Side-chain variants of a minibinder against an HPt domain-containing protein

The target was an HPt domain-containing protein from Chromatiaceae.

Target sequence: MSPNPVSQFDSLSARDEESALESAGDDAALAAELFEALIMGLPAEIESLRACLGESDWPGLAEYAHQTRGATRYCGVPALDAAIEALERAARASDPLRCSEGLAQVEVQVKRLVEP

Starting binder sequence: EIEELKKKLKDIMEYLYLNGDQEKLAKILAAIEKMTAEELKEGMIKMVEIFISSEKRAAFLAQ

Modelled complex:
Amino acid sequence: MSPNPVSQFDSLSARDEESALESAGDDAALAAELFEALIMGLPAEIESLRACLGESDWPGLAEYAHQTRGATRYCGVPALDAAIEALERAARASDPLRCSEGLAQVEVQVKRLVEP
Amino acid sequence: EIEELKKKLKDIMEYLYLNGDQEKLAKILAAIEKMTAEELKEGMIKMVEIFISSEKRAAFLAQ
């Protein structure tokens, strides 16, 4: 099987420090705290996404993905943010294969953030 | 800067309340105008926590 197109997200930065600082009003300490809050919450949120996928709850999956973007938009994480956006679109289309691939990509991008 | 933080926090609240209670949103936006820099920073951290946790988000919106 051909590898999935994870490379398209890998061309985006995992962490964009300039964007993170801008979102935090150029306060580096705040930018770090926002990022930590995101990282602390991601494991439970990933489990929620997995649960929706496993139950074919596409509206729930879309809603969780949409709300996760409320956090990722402010933490300077362009690759993860793009992956979650793609997952949201797949869920709104009720497309099981794209949702499965999308969640796998979200998990890859989370690992990029936590594995230096 | 405090004015940039006010703008960011207001944007976050508008995103949270996009399909929600607009009267509560208006009260929150007015309260943000009176916040100190430290209150704004704490608010932004709380909002990230709320967005990344569906349980906390639901509880916040129910208030």

All structures and effects on binding were computed, and none was measured in an experiment.

Step 1. The mutation p.Val48Phe, in binder helix 3, was predicted to bind worse than the starting design, which remained the incumbent. Valine had nestled among target Leu34, Ala37, Leu38 and Cys75. The mutant could not be placed reliably on the target, so it is only an inference that the ring was too large for this hydrophobic patch.

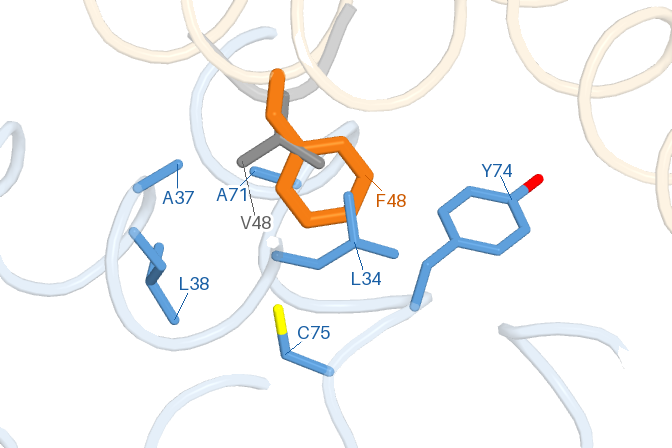
The site of p.Val48Phe, with the old side chain in gray, the new one in orange and target residues, including Leu34, Ala37, Leu38 and Cys75, in blue. Throughout, dashed lines are the polar contacts of just the one model drawn; only those that persist from model to model count as bonds in the text.

Step 2. With p.Leu5Phe in helix 1, predicted affinity was essentially unchanged. Leucine had only grazed target Ala24, Gly25 and Leu30, whereas phenylalanine rested against them. The closer fit brought no evident benefit, and the mutation was not kept.

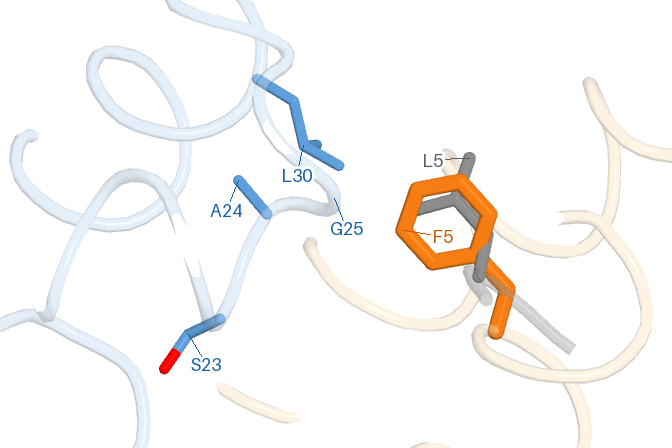
Binder p.Leu5Phe beside target Ser23, Ala24, Gly25 and Leu30.

Step 3. The p.Ser53Ala variant, altered in the loop between helices 3 and 4, scored below the incumbent. Serine's faint contact with target Glu45 disappeared, while binder Asp11 gained one with target Tyr74. These shifts hardly explain the result; serine may have suited the turn itself.

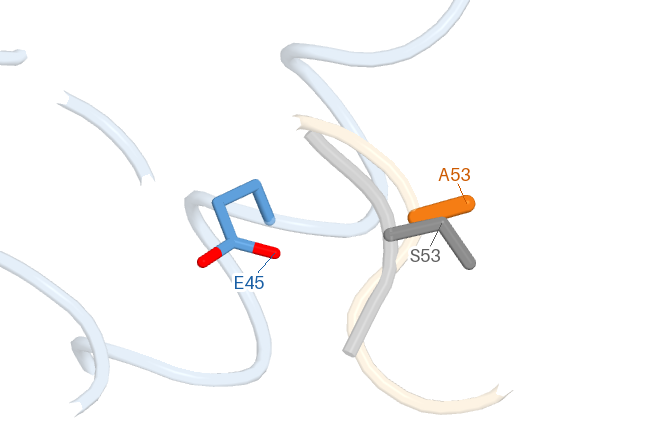
Binder p.Ser53Ala with target Glu45.

Step 4. Predicted affinity increased with p.Leu18Glu, in the loop after helix 1, and this variant became the incumbent. Leucine had found no lasting partner on the target. Glutamate lay against target His66 and hydrogen-bonded to it, so the gain probably came from offering the imidazole a polar partner.

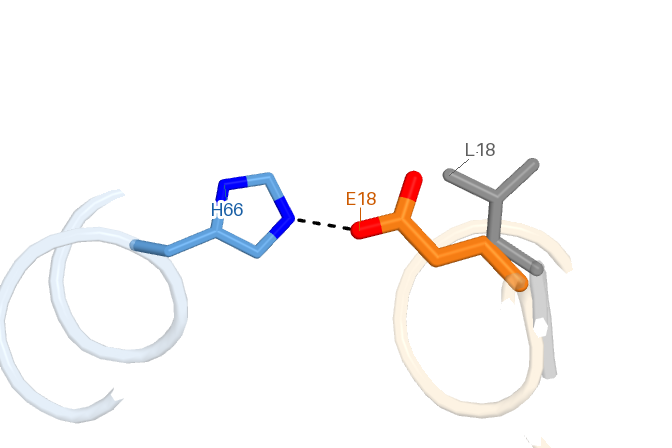
Binder p.Leu18Glu with target His66.

Step 5. The charge reversal p.Glu4Lys in helix 1 scored level with the incumbent and was set aside. Glutamate had sat near the like charge of target Asp26, and lysine formed a salt bridge there. Water often screens surface ion pairs, which may be why the exchange counted for so little.

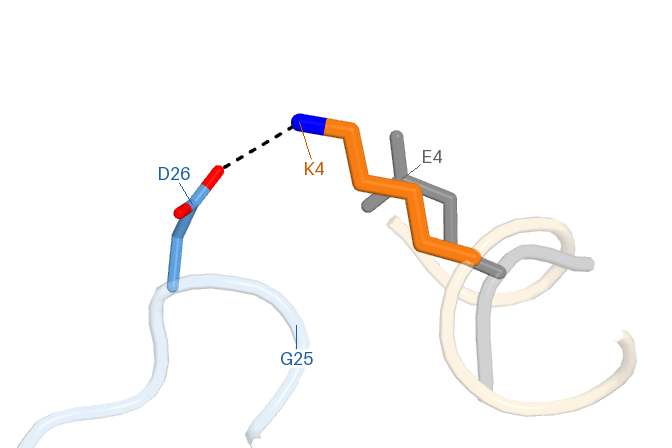
Binder p.Glu4Lys near target Gly25 and Asp26.

Step 6. At the end of helix 3, p.Ile52Gln underperformed in silico. Isoleucine had fitted against target Leu38, Gly41, Leu42, Glu45 and Ala71. Glutamine hydrogen-bonded to the Leu38 backbone but gave up the packing against both leucines, and binder Val48 lost target Leu34 and Cys75. The hydrogen bond apparently could not repay the lost nonpolar contact.

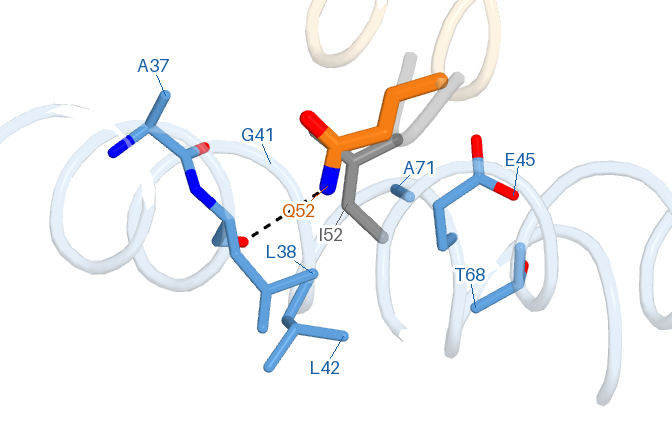
Binder p.Ile52Gln among target Leu38, Gly41, Leu42, Glu45 and Ala71.

Step 7. The combination p.Leu5Met/p.Ile45Val/p.Arg57Ser was predicted to bind worse. In helix 3, the shorter Val45 kept target Glu33 and Leu34 but no longer reached Leu30. Binder Met5 stayed peripheral, Ser57 in helix 4 still met target Gln67, and binder Ser54 gained hydrogen bonds to target Glu45. Losing Leu30 was a plausible cost, though no mutation was isolated.

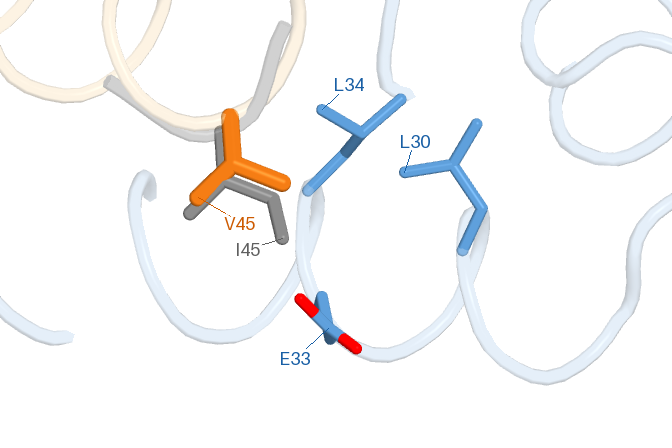
Binder p.Ile45Val facing target Leu30, Glu33 and Leu34.

Step 8. The variant p.Lys8Asn/p.Ile12Tyr/p.Arg57Asn scored far below the incumbent. The original side chains had contacted target Ser23, Tyr74 and Gln67, respectively, and the mutant yielded no trustworthy binding arrangement for comparison. A rigid tyrosine at binder position 12 might have crowded target Tyr74, but any of the mutations could have contributed.

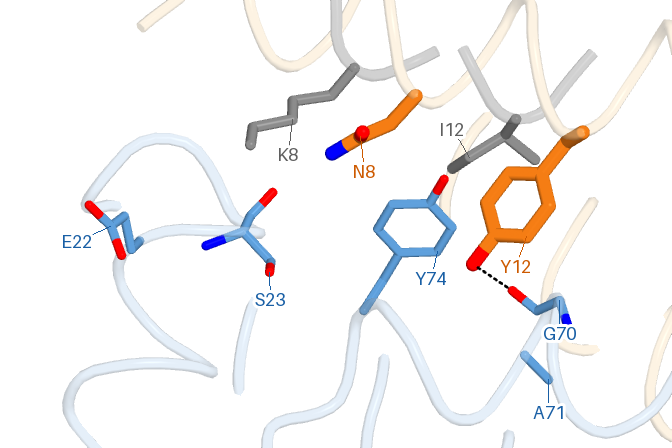
Binder p.Lys8Asn/p.Ile12Tyr with target Glu22, Ser23, Gly70, Ala71 and Tyr74.

Step 9. Predicted affinity decreased with p.Leu5Ile/p.Glu49Asp/p.Ile52Val. Of isoleucine's broad footprint, binder Val52 retained only target Gly41. Binder Ile5 settled against target Ala24 and Gly25, position 49 still just brushed target Ala37, and binder Lys8 picked up target Tyr74. Underfilling at position 52 seemed the likeliest cause, although valine was not tried alone.

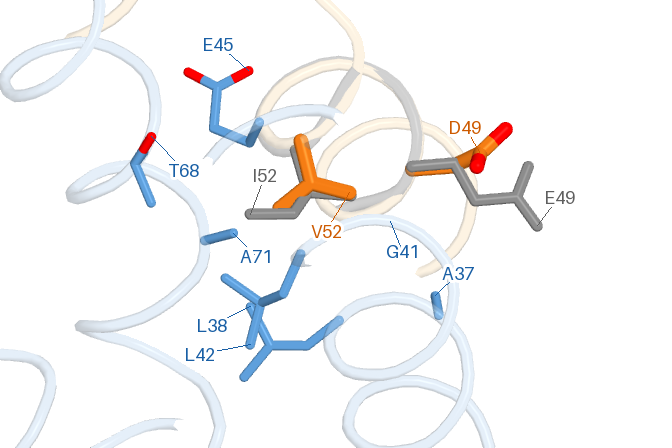
Binder p.Glu49Asp/p.Ile52Val with target residues including Ala37, Leu38, Gly41 and Leu42.

Step 10. In helix 1, p.Lys8Thr made no appreciable difference to predicted affinity and was not adopted at this step. Lysine had leaned on target Ser23; threonine hydrogen-bonded to that residue's backbone and touched target Tyr74. Binder Met44 also reached target Leu30, yet the new arrangement appeared no better than the old.

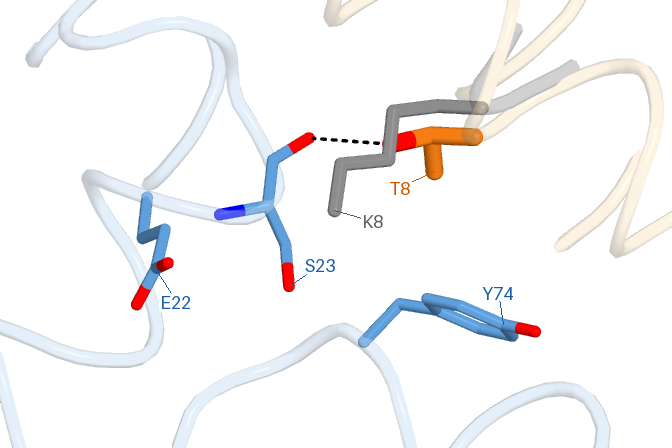
Binder p.Lys8Thr beside target Glu22, Ser23 and Tyr74.

Step 11. The p.Val48Trp variant was predicted to bind far worse. Valine's seat among target Leu34, Ala37, Leu38 and Cys75 gave way to a complex too uncertain to interpret. Taken with phenylalanine, this suggested a size limit, the larger ring paying the larger penalty.

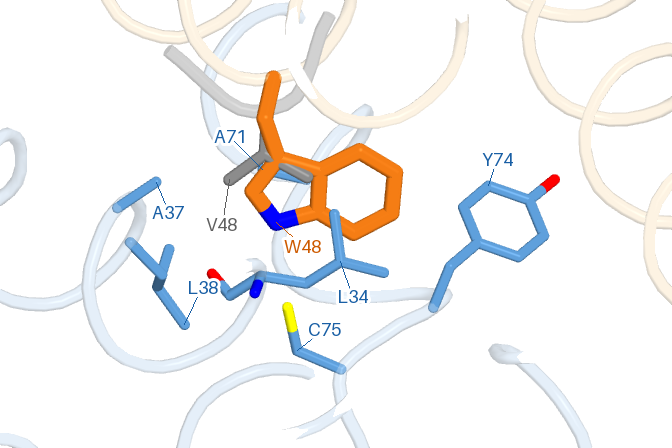
The site of p.Val48Trp, including target Leu34, Ala37, Leu38 and Cys75.

Step 12. Together, p.Glu18Lys/p.Val48Ile/p.Ile52Met roughly matched the incumbent in silico and did not replace it. Binder Lys18 lost the hydrogen bond to target His66. Binder Ile48 exchanged target Cys75 for Ala71, and Met52 added target Thr68 to isoleucine's contacts. A salt bridge also appeared between binder Asp11 and target Arg73. These gains may have offset a loss at position 18, but the effects could not be separated.

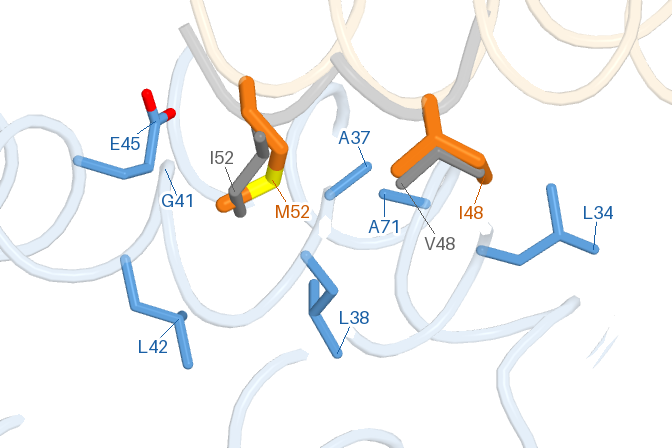
Binder p.Val48Ile/p.Ile52Met along target Leu34, Ala37, Leu38, Gly41, Leu42, Glu45 and Ala71.

Step 13. With p.Ile12Met in helix 1, predicted affinity increased greatly, and the mutation was carried forward. Both side chains lay against target Tyr74, and the only new contact joined binder Met44 to target Leu30. That scarcely accounts for so large an effect. Perhaps flexible, unbranched methionine fitted the aromatic ring better and let the neighboring helix settle.

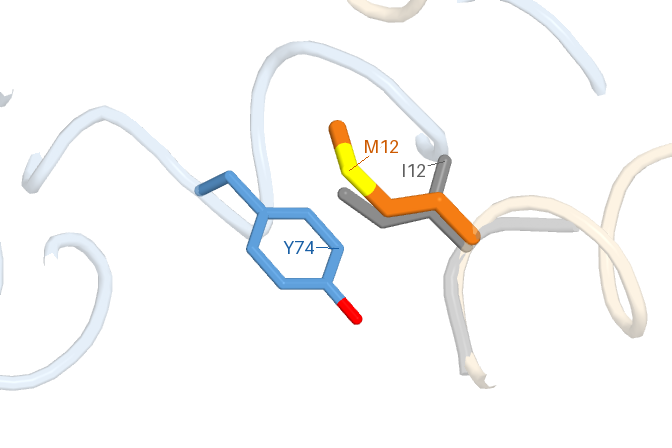
Binder p.Ile12Met with target Tyr74.

Step 14. The combination p.Glu4Asp/p.Lys8Thr/p.Ile52Leu outperformed the incumbent in silico and took its place. Binder Asp4 remained marginal, while Thr8 traded lysine's hydrogen bond to the target Glu22 backbone for one to the Ser23 backbone and met Tyr74. Binder Leu52 kept target Leu38, Gly41, Glu45, Thr68 and Ala71 but released Leu42. Elsewhere, binder Leu5 and Asp11 gained target Ala24 and Tyr74, respectively, and binder Val48 lost target Leu34 and Cys75. Threonine alone had been neutral in an earlier background, so the credit belonged to the set.

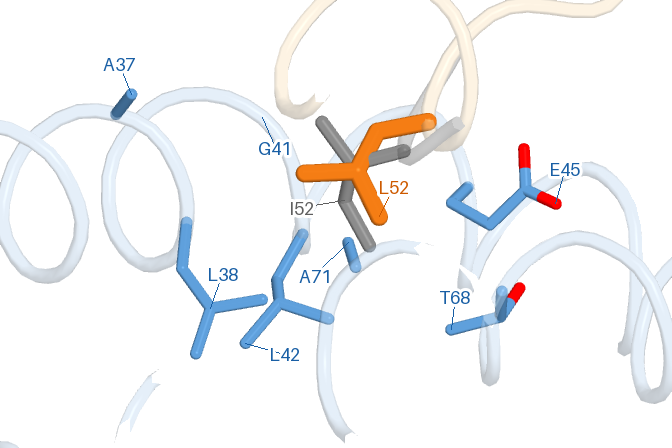
Binder p.Ile52Leu among target Leu38, Gly41, Leu42, Glu45, Thr68 and Ala71.

Step 15. Late in helix 1, p.Leu16Gln caused a steep decrease in predicted affinity. Leucine had merely skimmed target Gln67, and glutamine made no persistent target contact, so the interface offered little explanation. A nonpolar side chain here may have supported the binder's own core.

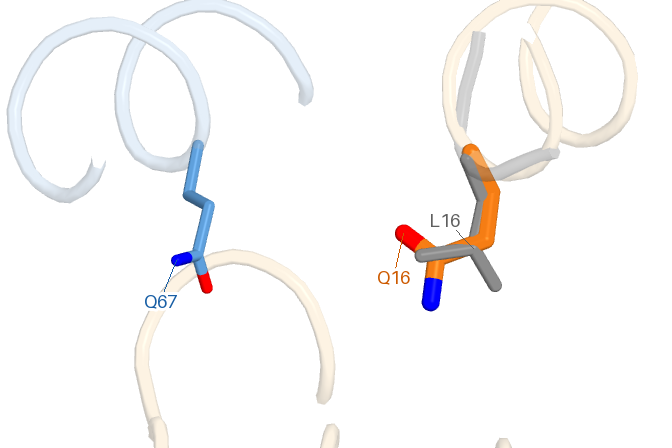
Binder p.Leu16Gln with target Gln67.

Step 16. The p.Leu52Asn variant scored below the incumbent. Asparagine hydrogen-bonded to the backbone of target Leu38, but leucine's wide packing surface shrank to target Gly41 alone. As with glutamine, an amide seemed a poor substitute for nonpolar bulk at this site.

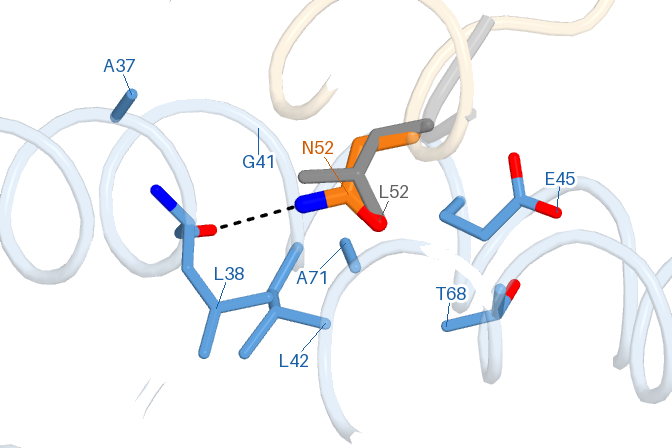
Binder p.Leu52Asn with target residues including Leu38, Gly41, Glu45, Thr68 and Ala71.

Step 17. In helix 3, p.Ile45Trp was predicted to bind worse. Tryptophan kept target Glu33 and reached Ala37 but abandoned Leu30 and Leu34, while binder Asp4 came near the like charge of target Asp26. The valine variant had also lost Leu30, suggesting that isoleucine's merit lay in covering both leucines.

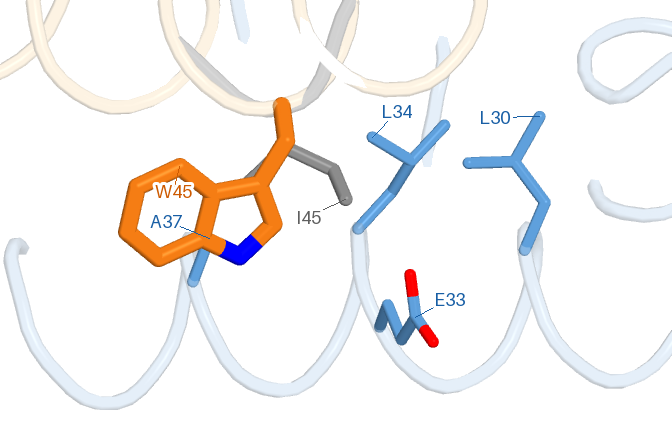
Binder p.Ile45Trp facing target Leu30, Glu33, Leu34 and Ala37.

Step 18. The mutation p.Leu16Met left predicted affinity about the same, and the incumbent stood. Like leucine, methionine only brushed target Gln67. Binder Phe51 lost its contact with that residue, and binder Asp4 approached target Asp26, without an evident net cost. Tolerance of methionine but not glutamine supported a need for hydrophobicity at position 16.

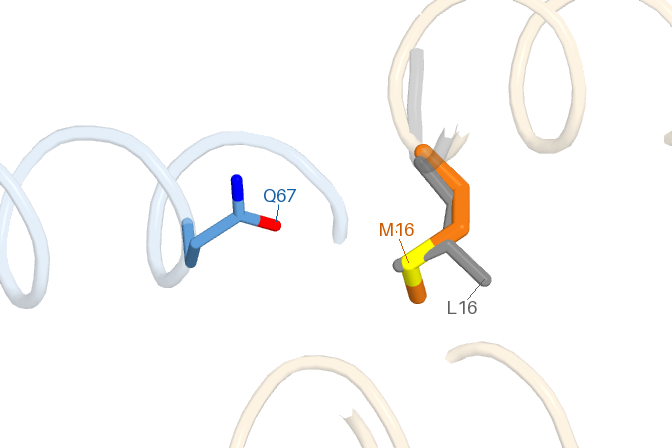
Binder p.Leu16Met with target Gln67.

Step 19. The p.Val48Ala variant underperformed in silico. Valine had rested on target Ala37 and Leu38, whereas alanine made only glancing contact with target Leu34, Ala37 and Ala71. A methyl group was probably too small for a site where aromatic rings had seemed too large.

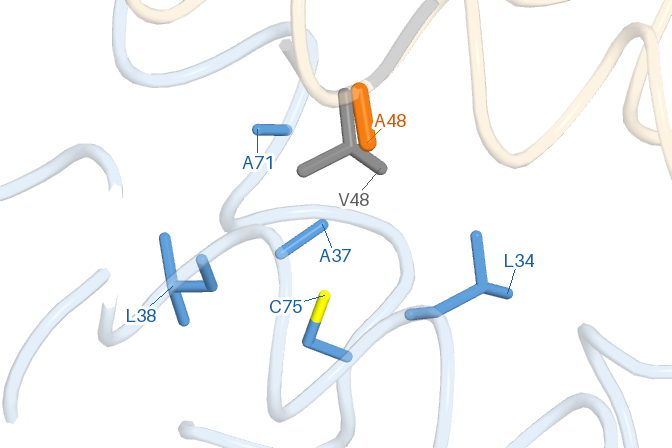
Binder p.Val48Ala among target Leu34, Ala37, Leu38, Ala71 and Cys75.

The best design overall was the incumbent from step 14. It carried p.Glu4Asp/p.Lys8Thr/p.Ile12Met/p.Leu18Glu/p.Ile52Leu, had a confidently modeled interface and was predicted to bind far better than the start.

Final binder sequence: EIEDLKKTLKDMMEYLYENGDQEKLAKILAAIEKMTAEELKEGMIKMVEIFLSSEKRAAFLAQ

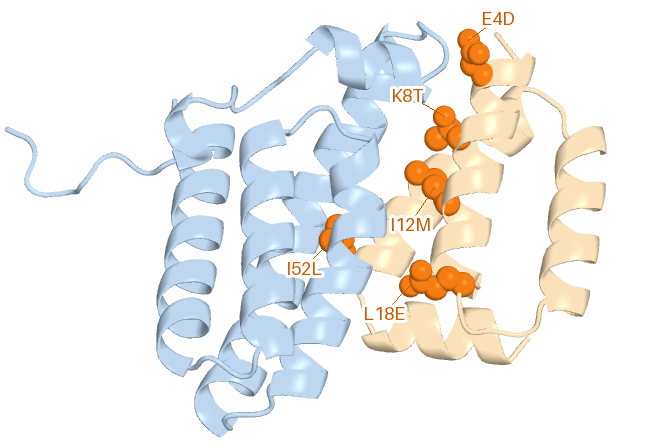
The whole final complex, with the target in pale blue, the binder in pale orange and side chains that differ from the start as orange spheres.

Overall, the predictions favored medium-sized aliphatic side chains where binder helix 3 met the target's nonpolar surface: isoleucine at 45 over target Leu30 and Leu34, valine at 48 against target Ala37 and Leu38, and leucine or isoleucine at 52 spanning target Leu38, Gly41 and Ala71. Isoleucine at 48 and methionine at 52 appeared tolerable, but were seen only in combination. In and just after helix 1, the preferences were methionine at 12 against target Tyr74, a hydrophobic residue at 16, and glutamate at 18 to hydrogen-bond with target His66.

The final model also drew on binder residues that were never varied: Tyr15 hydrogen-bonded to target His66, Lys41 paired with target Asp27, Met44 covered target Leu30 and Leu34, Phe51 lay over target Gln67, Gly70 and Ala71, and Ser54 hydrogen-bonded to target Tyr64. Binder Arg57, changed only in combinations, formed a salt bridge with target Glu45. The predictions argued against aromatic rings or alanine at 48, tryptophan at 45, amides at 52, glutamine at 16, alanine at 53 and, less certainly, valine at 45 or 52. Extra contacts from single mutations at binder positions 4, 5 and 8 brought no clear predicted gain.